# Nanobody replacements against a MerR family regulator

The target is a MerR family transcriptional regulator from *Halalkalibacterium halodurans*: MKINDVSQKTGLPISTLRFYERKNLIPDTLLTRDVNNYRIYNEKVVDYLEDVKTLLSIGFTLNDLSTLNSQERTLTYEEKMKFVENKLKEIEHKRKKLEKSKKILSEILGGKAHFKTKC

The starting nanobody, numbered sequentially along its chain: QVQLQESGGGLVQAGGSLRLSCAASGGTSSIFGMGWFRQAPGKEREFVAASNFVLRSTYYADSVRGRFTISRDNAKNTVYLEMNSLKPEDTAVYYCAAFKGGLFFPPAEEKYDFWGQGTQVTVSS

Computed backbone of the complex, before any changes:
Amino acid sequence: MKINDVSQKTGLPISTLRFYERKNLIPDTLLTRDVNNYRIYNEKVVDYLEDVKTLLSIGFTLNDLSTLNSQERTLTYEEKMKFVENKLKEIEHKRKKLEKSKKILSEILGGKAHFKTKC
Amino acid sequence: QVQLQESGGGLVQAGGSLRLSCAASGGTSSIFGMGWFRQAPGKEREFVAASNFVLRSTYYADSVRGRFTISRDNAKNTVYLEMNSLKPEDTAVYYCAAFKGGLFFPPAEEKYDFWGQGTQVTVSS
Repeated sequence: MKINDVSQKTGLPISTLRFYERKNLIPDTLLTRDVNNYRIYNEKVVDYLEDVKTLLSIGFTLNDLSTLNSQERTLTYEEKMKFVENKLKEIEHKRKKLEKSKKILSEILGGKAHFKTKC
Repeated sequence: QVQLQESGGGLVQAGGSLRLSCAASGGTSSIFGMGWFRQAPGKEREFVAASNFVLRSTYYADSVRGRFTISRDNAKNTVYLEMNSLKPEDTAVYYCAAFKGGLFFPPAEEKYDFWGQGTQVTVSS
């Protein structure tokens, strides 16, 4: 597949695909170059990029994914599970902050709260 | 339809070695990786080892780490399980399985979409 075909199938801009390559997010098993130095993608790249989009949507960063996908230092099972545990703690902390914010907004709608400067 | 065929099971003495093979055929362009599970009589099926072909990563259960090695023949869509220093506790039916999707994490059992019929490994004392 050429980069334009991948862009059409994933909905990702060509510039985003080039950026992901520069971030080492595209495994060398899914991307080669032809004799004219054009990018040739394996057909699995579409499903791979849908998984990337899913992980980003649940709170992983591009740097997180680059670390998890590093060919220079392959993480062990235990190291990857610790990464997940830390992300879960981060998400739980954010969830608690959002619940506090939601409570404040609910009290405003009920006419029982006023804004404070740290809000 | 992906089909998986195990081979290489048998009877071996404790301390011995076996090599299991699993060949994938049909629809194999959809496979991101393959692995091994085992089930001893009266026990639940347990993870043994896995290879993610897209990420070039391998994973082992703690009980087999350092004794078993998973490897791949890229040209043949075949994975191998080299089993060394075998113990009677390794006696089980060994299942090959394959998964779709380029997960960055070790796939849980429910993520394996295709399963072989199993091969018996018996380790005598």

All structures and binding outcomes here are computed predictions, not measurements.

## The CDR loops and the target's helices

How does the starting nanobody fare with p.Ile31Asn/p.Tyr59Leu/p.Phe105Arg? It is expected to be a much weaker binder, and no reliable pose emerges. In the template (the best design so far), CDR3's Phe105 lies against target Leu55, Phe60, Leu68, Met81 and Val84, while CDR2's Tyr59 hydrogen-bonds to target Lys80. Putting a charge in that hydrophobic patch is a plausible cost, though the replacements are not tested separately.

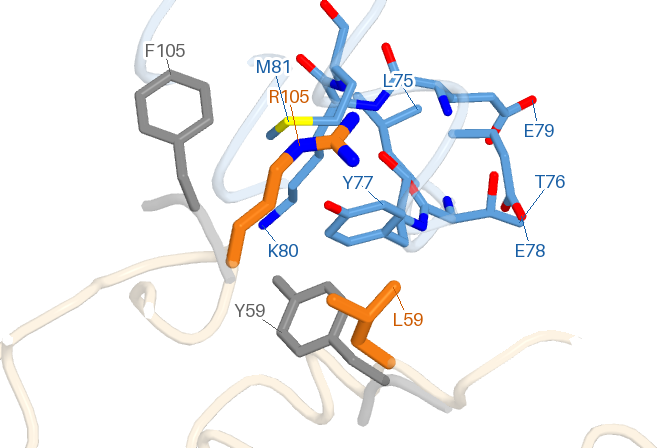
p.Phe105Arg/p.Tyr59Leu is overlaid on the template's pose near target Tyr77, Lys80 and Met81, with old side chains gray, new ones orange and target residues blue. Each close-up shows one of several predicted models, with close polar atoms joined by dashes; the description keeps to bonds found in a majority of the models.

What does p.Gly101Leu/p.Leu103Trp do in CDR3? The calculation disfavors it, leaving its placement uncertain. Both original residues only graze target Asp51, but they flank binder Gly102, whose backbone hydrogen-bonds to it. Extra bulk may disturb this turn.

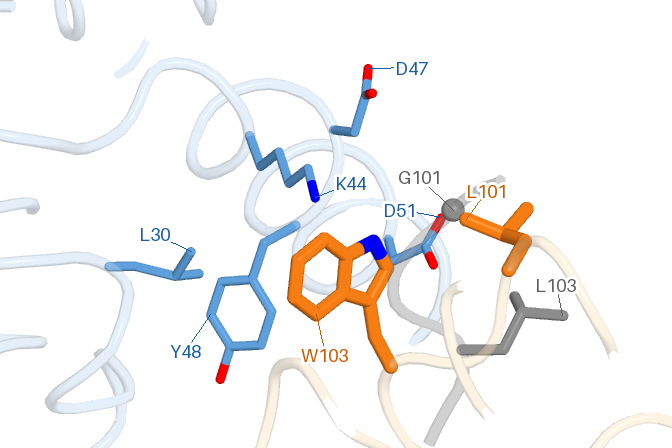
p.Leu103Trp/p.Gly101Leu appears with target Asp47, Tyr48 and Asp51.

## CDR1 and CDR2, around target Lys44 and Thr29

What follows from p.Ile31Asn/p.Phe32Leu in CDR1? A much weaker binder is expected, with no dependable pose. Binder Ile31 only brushes target Lys44, while Phe32 rests on target Lys44, Asp47 and Tyr48. Either the smaller side chain at 32 or the polar one at 31 could be responsible.

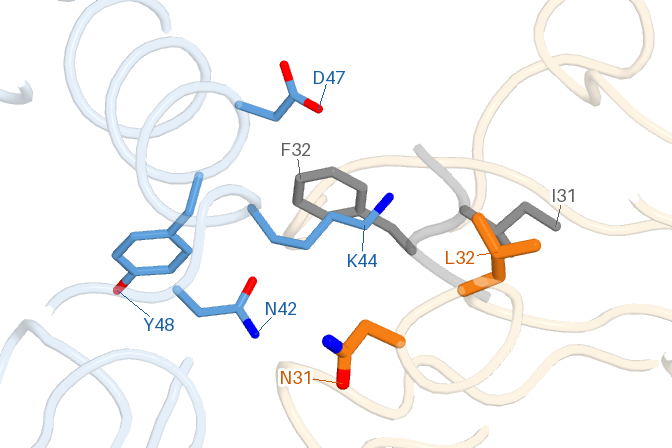
p.Phe32Leu/p.Ile31Asn is shown beside target Lys44, Asp47 and Tyr48.

And p.Ile31Thr/p.Phe32Ser/p.Arg56Gly? This design is disfavored by the calculation and cannot be placed with confidence. Besides shrinking both CDR1 residues, it removes the CDR2 arginine that forms a salt bridge with target Asp28, so the cost cannot be assigned to one loop.

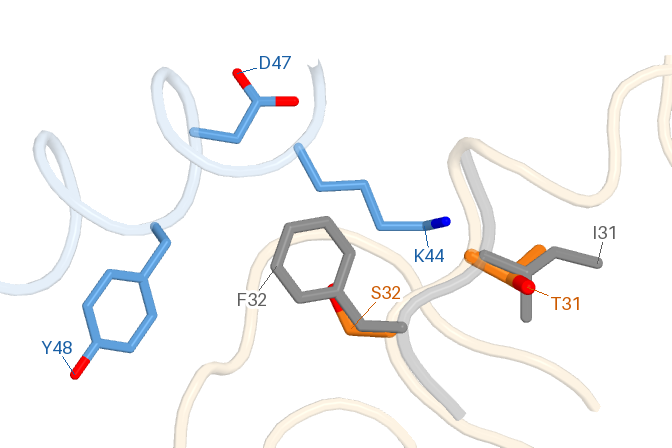
p.Phe32Ser/p.Ile31Thr is laid over the template's pose by target Lys44, Asp47 and Tyr48.

How does p.Ser29Asp/p.Phe32Tyr/p.Leu55Lys compare with the template? It is expected to bind far more weakly, and its pose is unresolved. In the template, CDR1's Ser29 makes a backbone hydrogen bond to target Lys44, and CDR2's Leu55 leans on target Asn69. Tyrosine keeps the ring at 32, but the two new charges may be costly to shield from water.

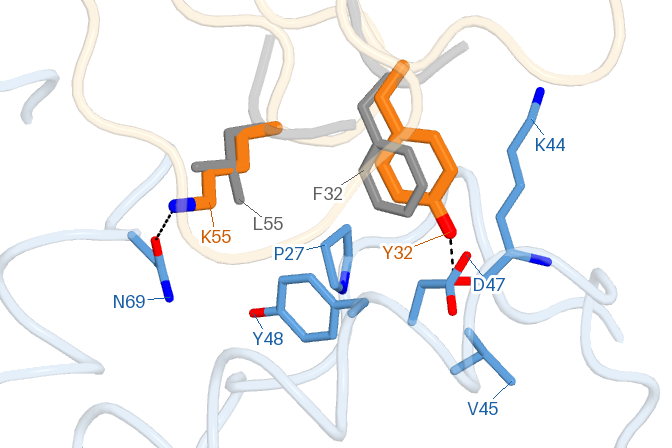
p.Phe32Tyr/p.Leu55Lys is drawn with target Pro27, Lys44, Tyr48 and Asn69.

What about p.Ser29Lys/p.Arg56Met? A weaker binder is expected, without a trustworthy pose. Methionine cannot reproduce Arg56's salt bridge to target Asp28, and the new CDR1 lysine may be repelled by target Lys44.

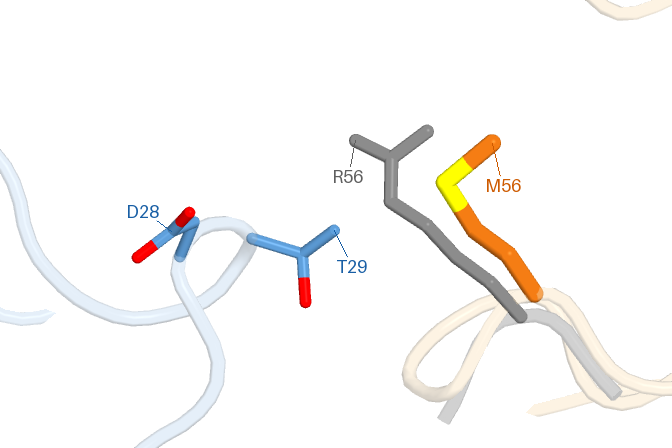
p.Arg56Met appears next to target Asp28 and Thr29.

Where does p.Ile31Arg/p.Val54Tyr/p.Pro106Met leave the design? The calculation strongly disfavors it and settles on no clear placement. CDR2's Val54 fits against target Pro27 and Leu30, its backbone bonded to target Thr29, and CDR3's Pro106 meets target Tyr77 and Met81. Larger side chains may crowd both sites, and Arg31 brings positive charge toward target Lys44.

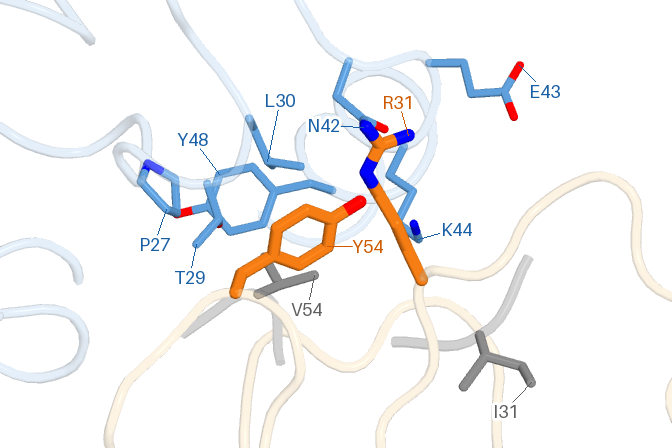
p.Val54Tyr/p.Ile31Arg is superimposed on the template's pose near target Pro27, Leu30 and Lys44.

What is the effect of p.Ser29Arg/p.Phe32Gln/p.Val54Met? The design is expected to be a weaker binder, again of uncertain orientation. It adds positive charge near target Lys44, removes the ring that meets target Tyr48 and lengthens Val54. A compact side chain may suit position 54 better, though neither replacement there is isolated.

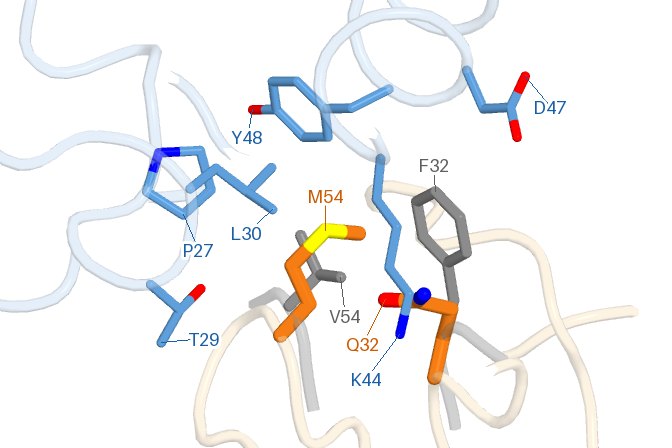
p.Val54Met/p.Phe32Gln is shown with target Pro27, Leu30, Lys44 and Tyr48.

## CDR2 and CDR3, around target Asn69 and Tyr77

How does p.Leu55Trp/p.Pro107Asn turn out? It is expected to be a much stronger binder and becomes the template. Where Leu55 met only target Asn69, tryptophan's broad ring covers target Leu25, Pro27, Tyr48, Asn69, Ser70 and Gln71. In CDR3, Asn107 reaches target Tyr77 and Met81, whereas proline had no steady partner. Binder Lys111 also gains a salt bridge to target Asp51, although Tyr59 loses its hydrogen bond to target Lys80. Either replacement, or both, may supply the gain.

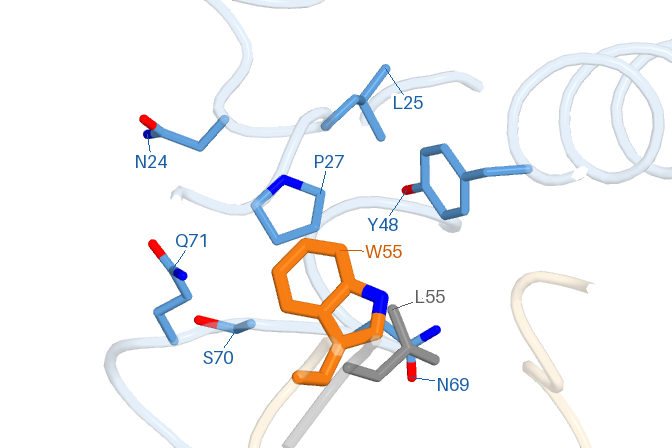
p.Leu55Trp is drawn among target Leu25, Pro27, Tyr48, Asn69 and Gln71.

What happens with p.Lys100Ser/p.Gly101Leu/p.Asn107Ser, all in CDR3? The calculation heavily disfavors this design and yields no firm pose. Binder Lys100 and Gly101 only skim target Asp47 and Asp51, respectively, but removing a positive charge and a flexible glycine near these acids may hurt. Serine may also be too short to keep Asn107's contacts.

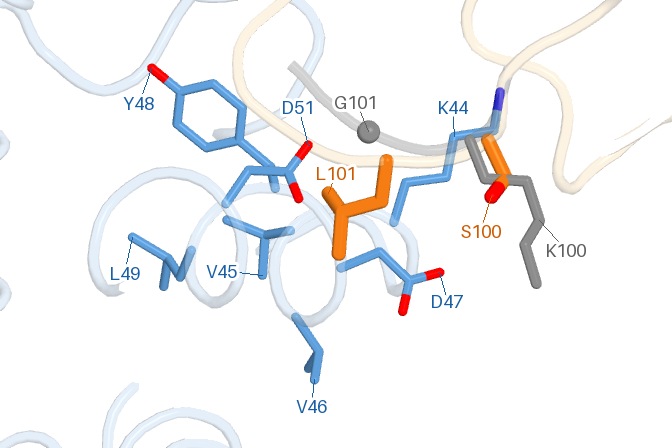
p.Gly101Leu/p.Lys100Ser is overlaid on the template's pose beside target Asp47, Tyr48 and Asp51.

How is p.Trp55Phe/p.Ser57Tyr/p.Phe105Leu received? A far weaker binder is expected, and its position is unclear. CDR2's small Ser57, which sits against target Thr74, becomes bulky, while Trp55 shrinks. Leucine at 105 stays hydrophobic but may not fill the patch around target Phe60 as the ring does.

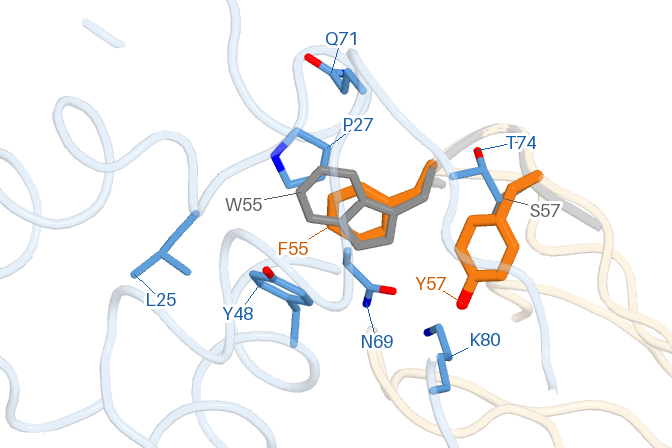
p.Trp55Phe/p.Ser57Tyr is set on the template's pose near target Pro27, Asn69 and Thr74.

What comes of p.Asn52Asp/p.Asp113Asn? It is favored by the calculation, and both replacements carry forward. Neither CDR2 position 52 nor CDR3 position 113 touches the target steadily, before or after. Binder Tyr59 regains its hydrogen bond to target Lys80, but the contacts do not explain how, so the effect is presumably indirect.

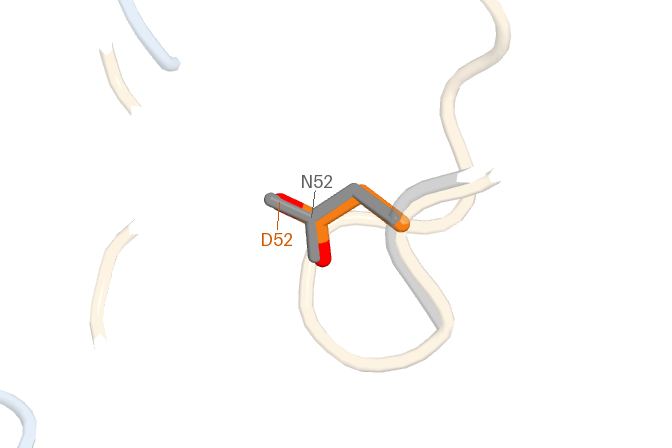
p.Asn52Asp is shown with no target residue close enough to draw.

## The loops facing target Tyr48 and Lys80

How does p.Phe32Ser/p.Trp55Leu/p.Ala108Pro perform? It is expected to be a stronger binder and takes over as the template. Ser32 only grazes target Lys44, where phenylalanine rested on Lys44 and Tyr48, and Leu55 keeps just target Pro27, Asn69 and Gln71. Neither aromatic ring is therefore essential in this background. Pro108 makes no steady contact but may stiffen CDR3, where Leu103 gains a backbone hydrogen bond to target Lys80 as Tyr59 loses its own. The contacts alone do not account for the gain.

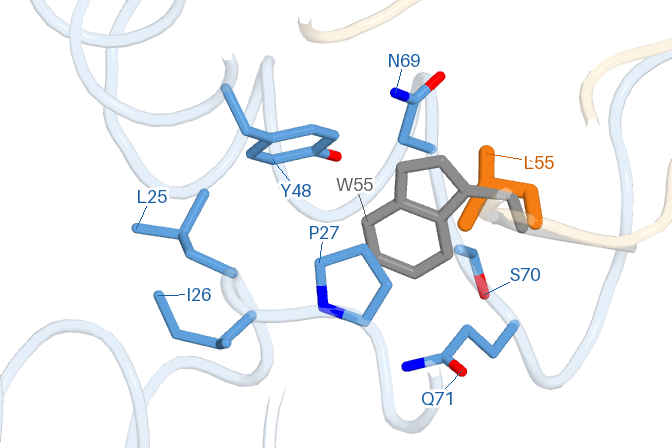
p.Trp55Leu appears with target Pro27, Tyr48, Asn69 and Gln71.

What does p.Gly101Met/p.Phe105Val/p.Pro106Asp do to CDR3? The calculation disfavors it by a wide margin and finds no convincing pose. Valine offers target Phe60, Leu68 and Val84 less surface than phenylalanine does, and aspartate puts a charge where proline lay against target Tyr77. Losing Gly101 may add strain.

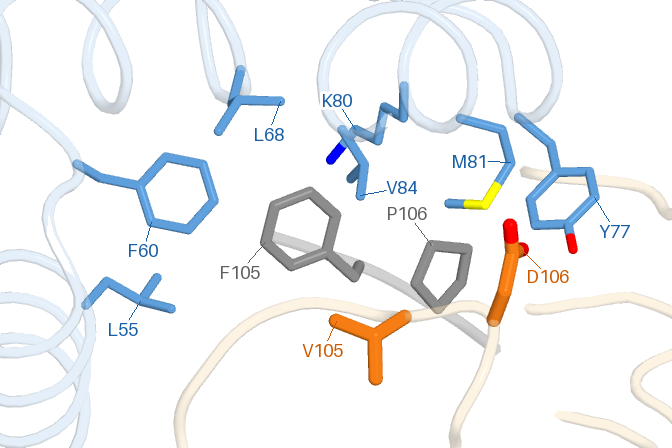
p.Phe105Val/p.Pro106Asp is laid over the template's pose among target Phe60, Leu68, Tyr77 and Val84.

And p.Gly101Leu/p.Leu103Ile? This design is expected to be a much weaker binder. Leu101 now presses on target Asp47, but Ile103 loses the backbone hydrogen bond to target Lys80, and binder Gly102 loses its bond to target Asp51. Hydrogen bonds gained by binder Ser29 and Tyr59 do not compensate. A bulky residue at 101 and a β-branched one at 103 may distort the turn.

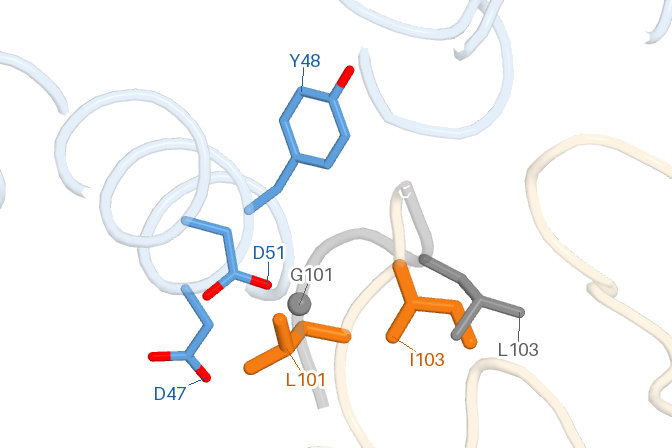
p.Gly101Leu/p.Leu103Ile is drawn beside target Asp47, Tyr48 and Asp51.

## What the target wants

The best design carries p.Phe32Ser/p.Asn52Asp/p.Pro107Asn/p.Ala108Pro/p.Asp113Asn, with position 55 back at leucine. It has a confidently modelled interface and is expected to be a much stronger binder than the starting nanobody.

Its sequence: QVQLQESGGGLVQAGGSLRLSCAASGGTSSISGMGWFRQAPGKEREFVAASDFVLRSTYYADSVRGRFTISRDNAKNTVYLEMNSLKPEDTAVYYCAAFKGGLFFPNPEEKYNFWGQGTQVTVSS

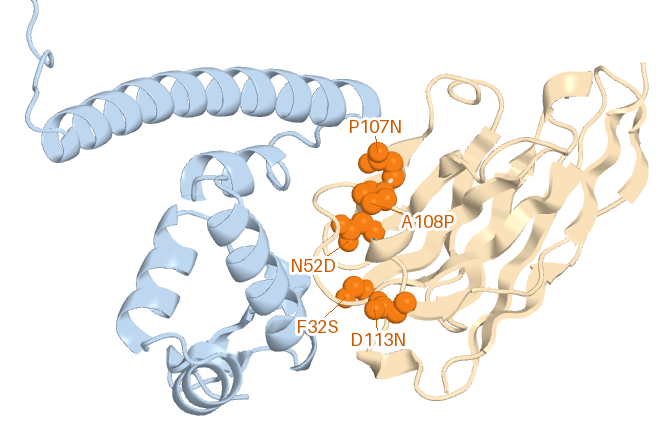
The final complex shows the target in pale blue and the binder in pale orange, with side chains that differ from the start as orange spheres.

The predictions favor an interface built on CDR3, although no replacement is tested alone. Aromatic Phe104, never replaced, lies against target Tyr48, Val52, Leu55 and Leu65, and Phe105 against target Phe60, Leu68 and Val84. Binder Pro106 and Asn107 cover target Tyr77. Around this core, the binder's backbone at 102–104 hydrogen-bonds to target Asp51 and Lys80, while binder Lys111 and framework Arg65 pair with target Asp51 and Glu78, respectively.

In CDR2, the predictions favor compact Val54 and a hydrophobic leucine or tryptophan at 55; in CDR1, position 32 can be small. They disfavor every design that replaces Gly101, shrinks or charges position 105, enlarges Val54, removes Arg56, or alters Ser29, Ile31 or Pro106.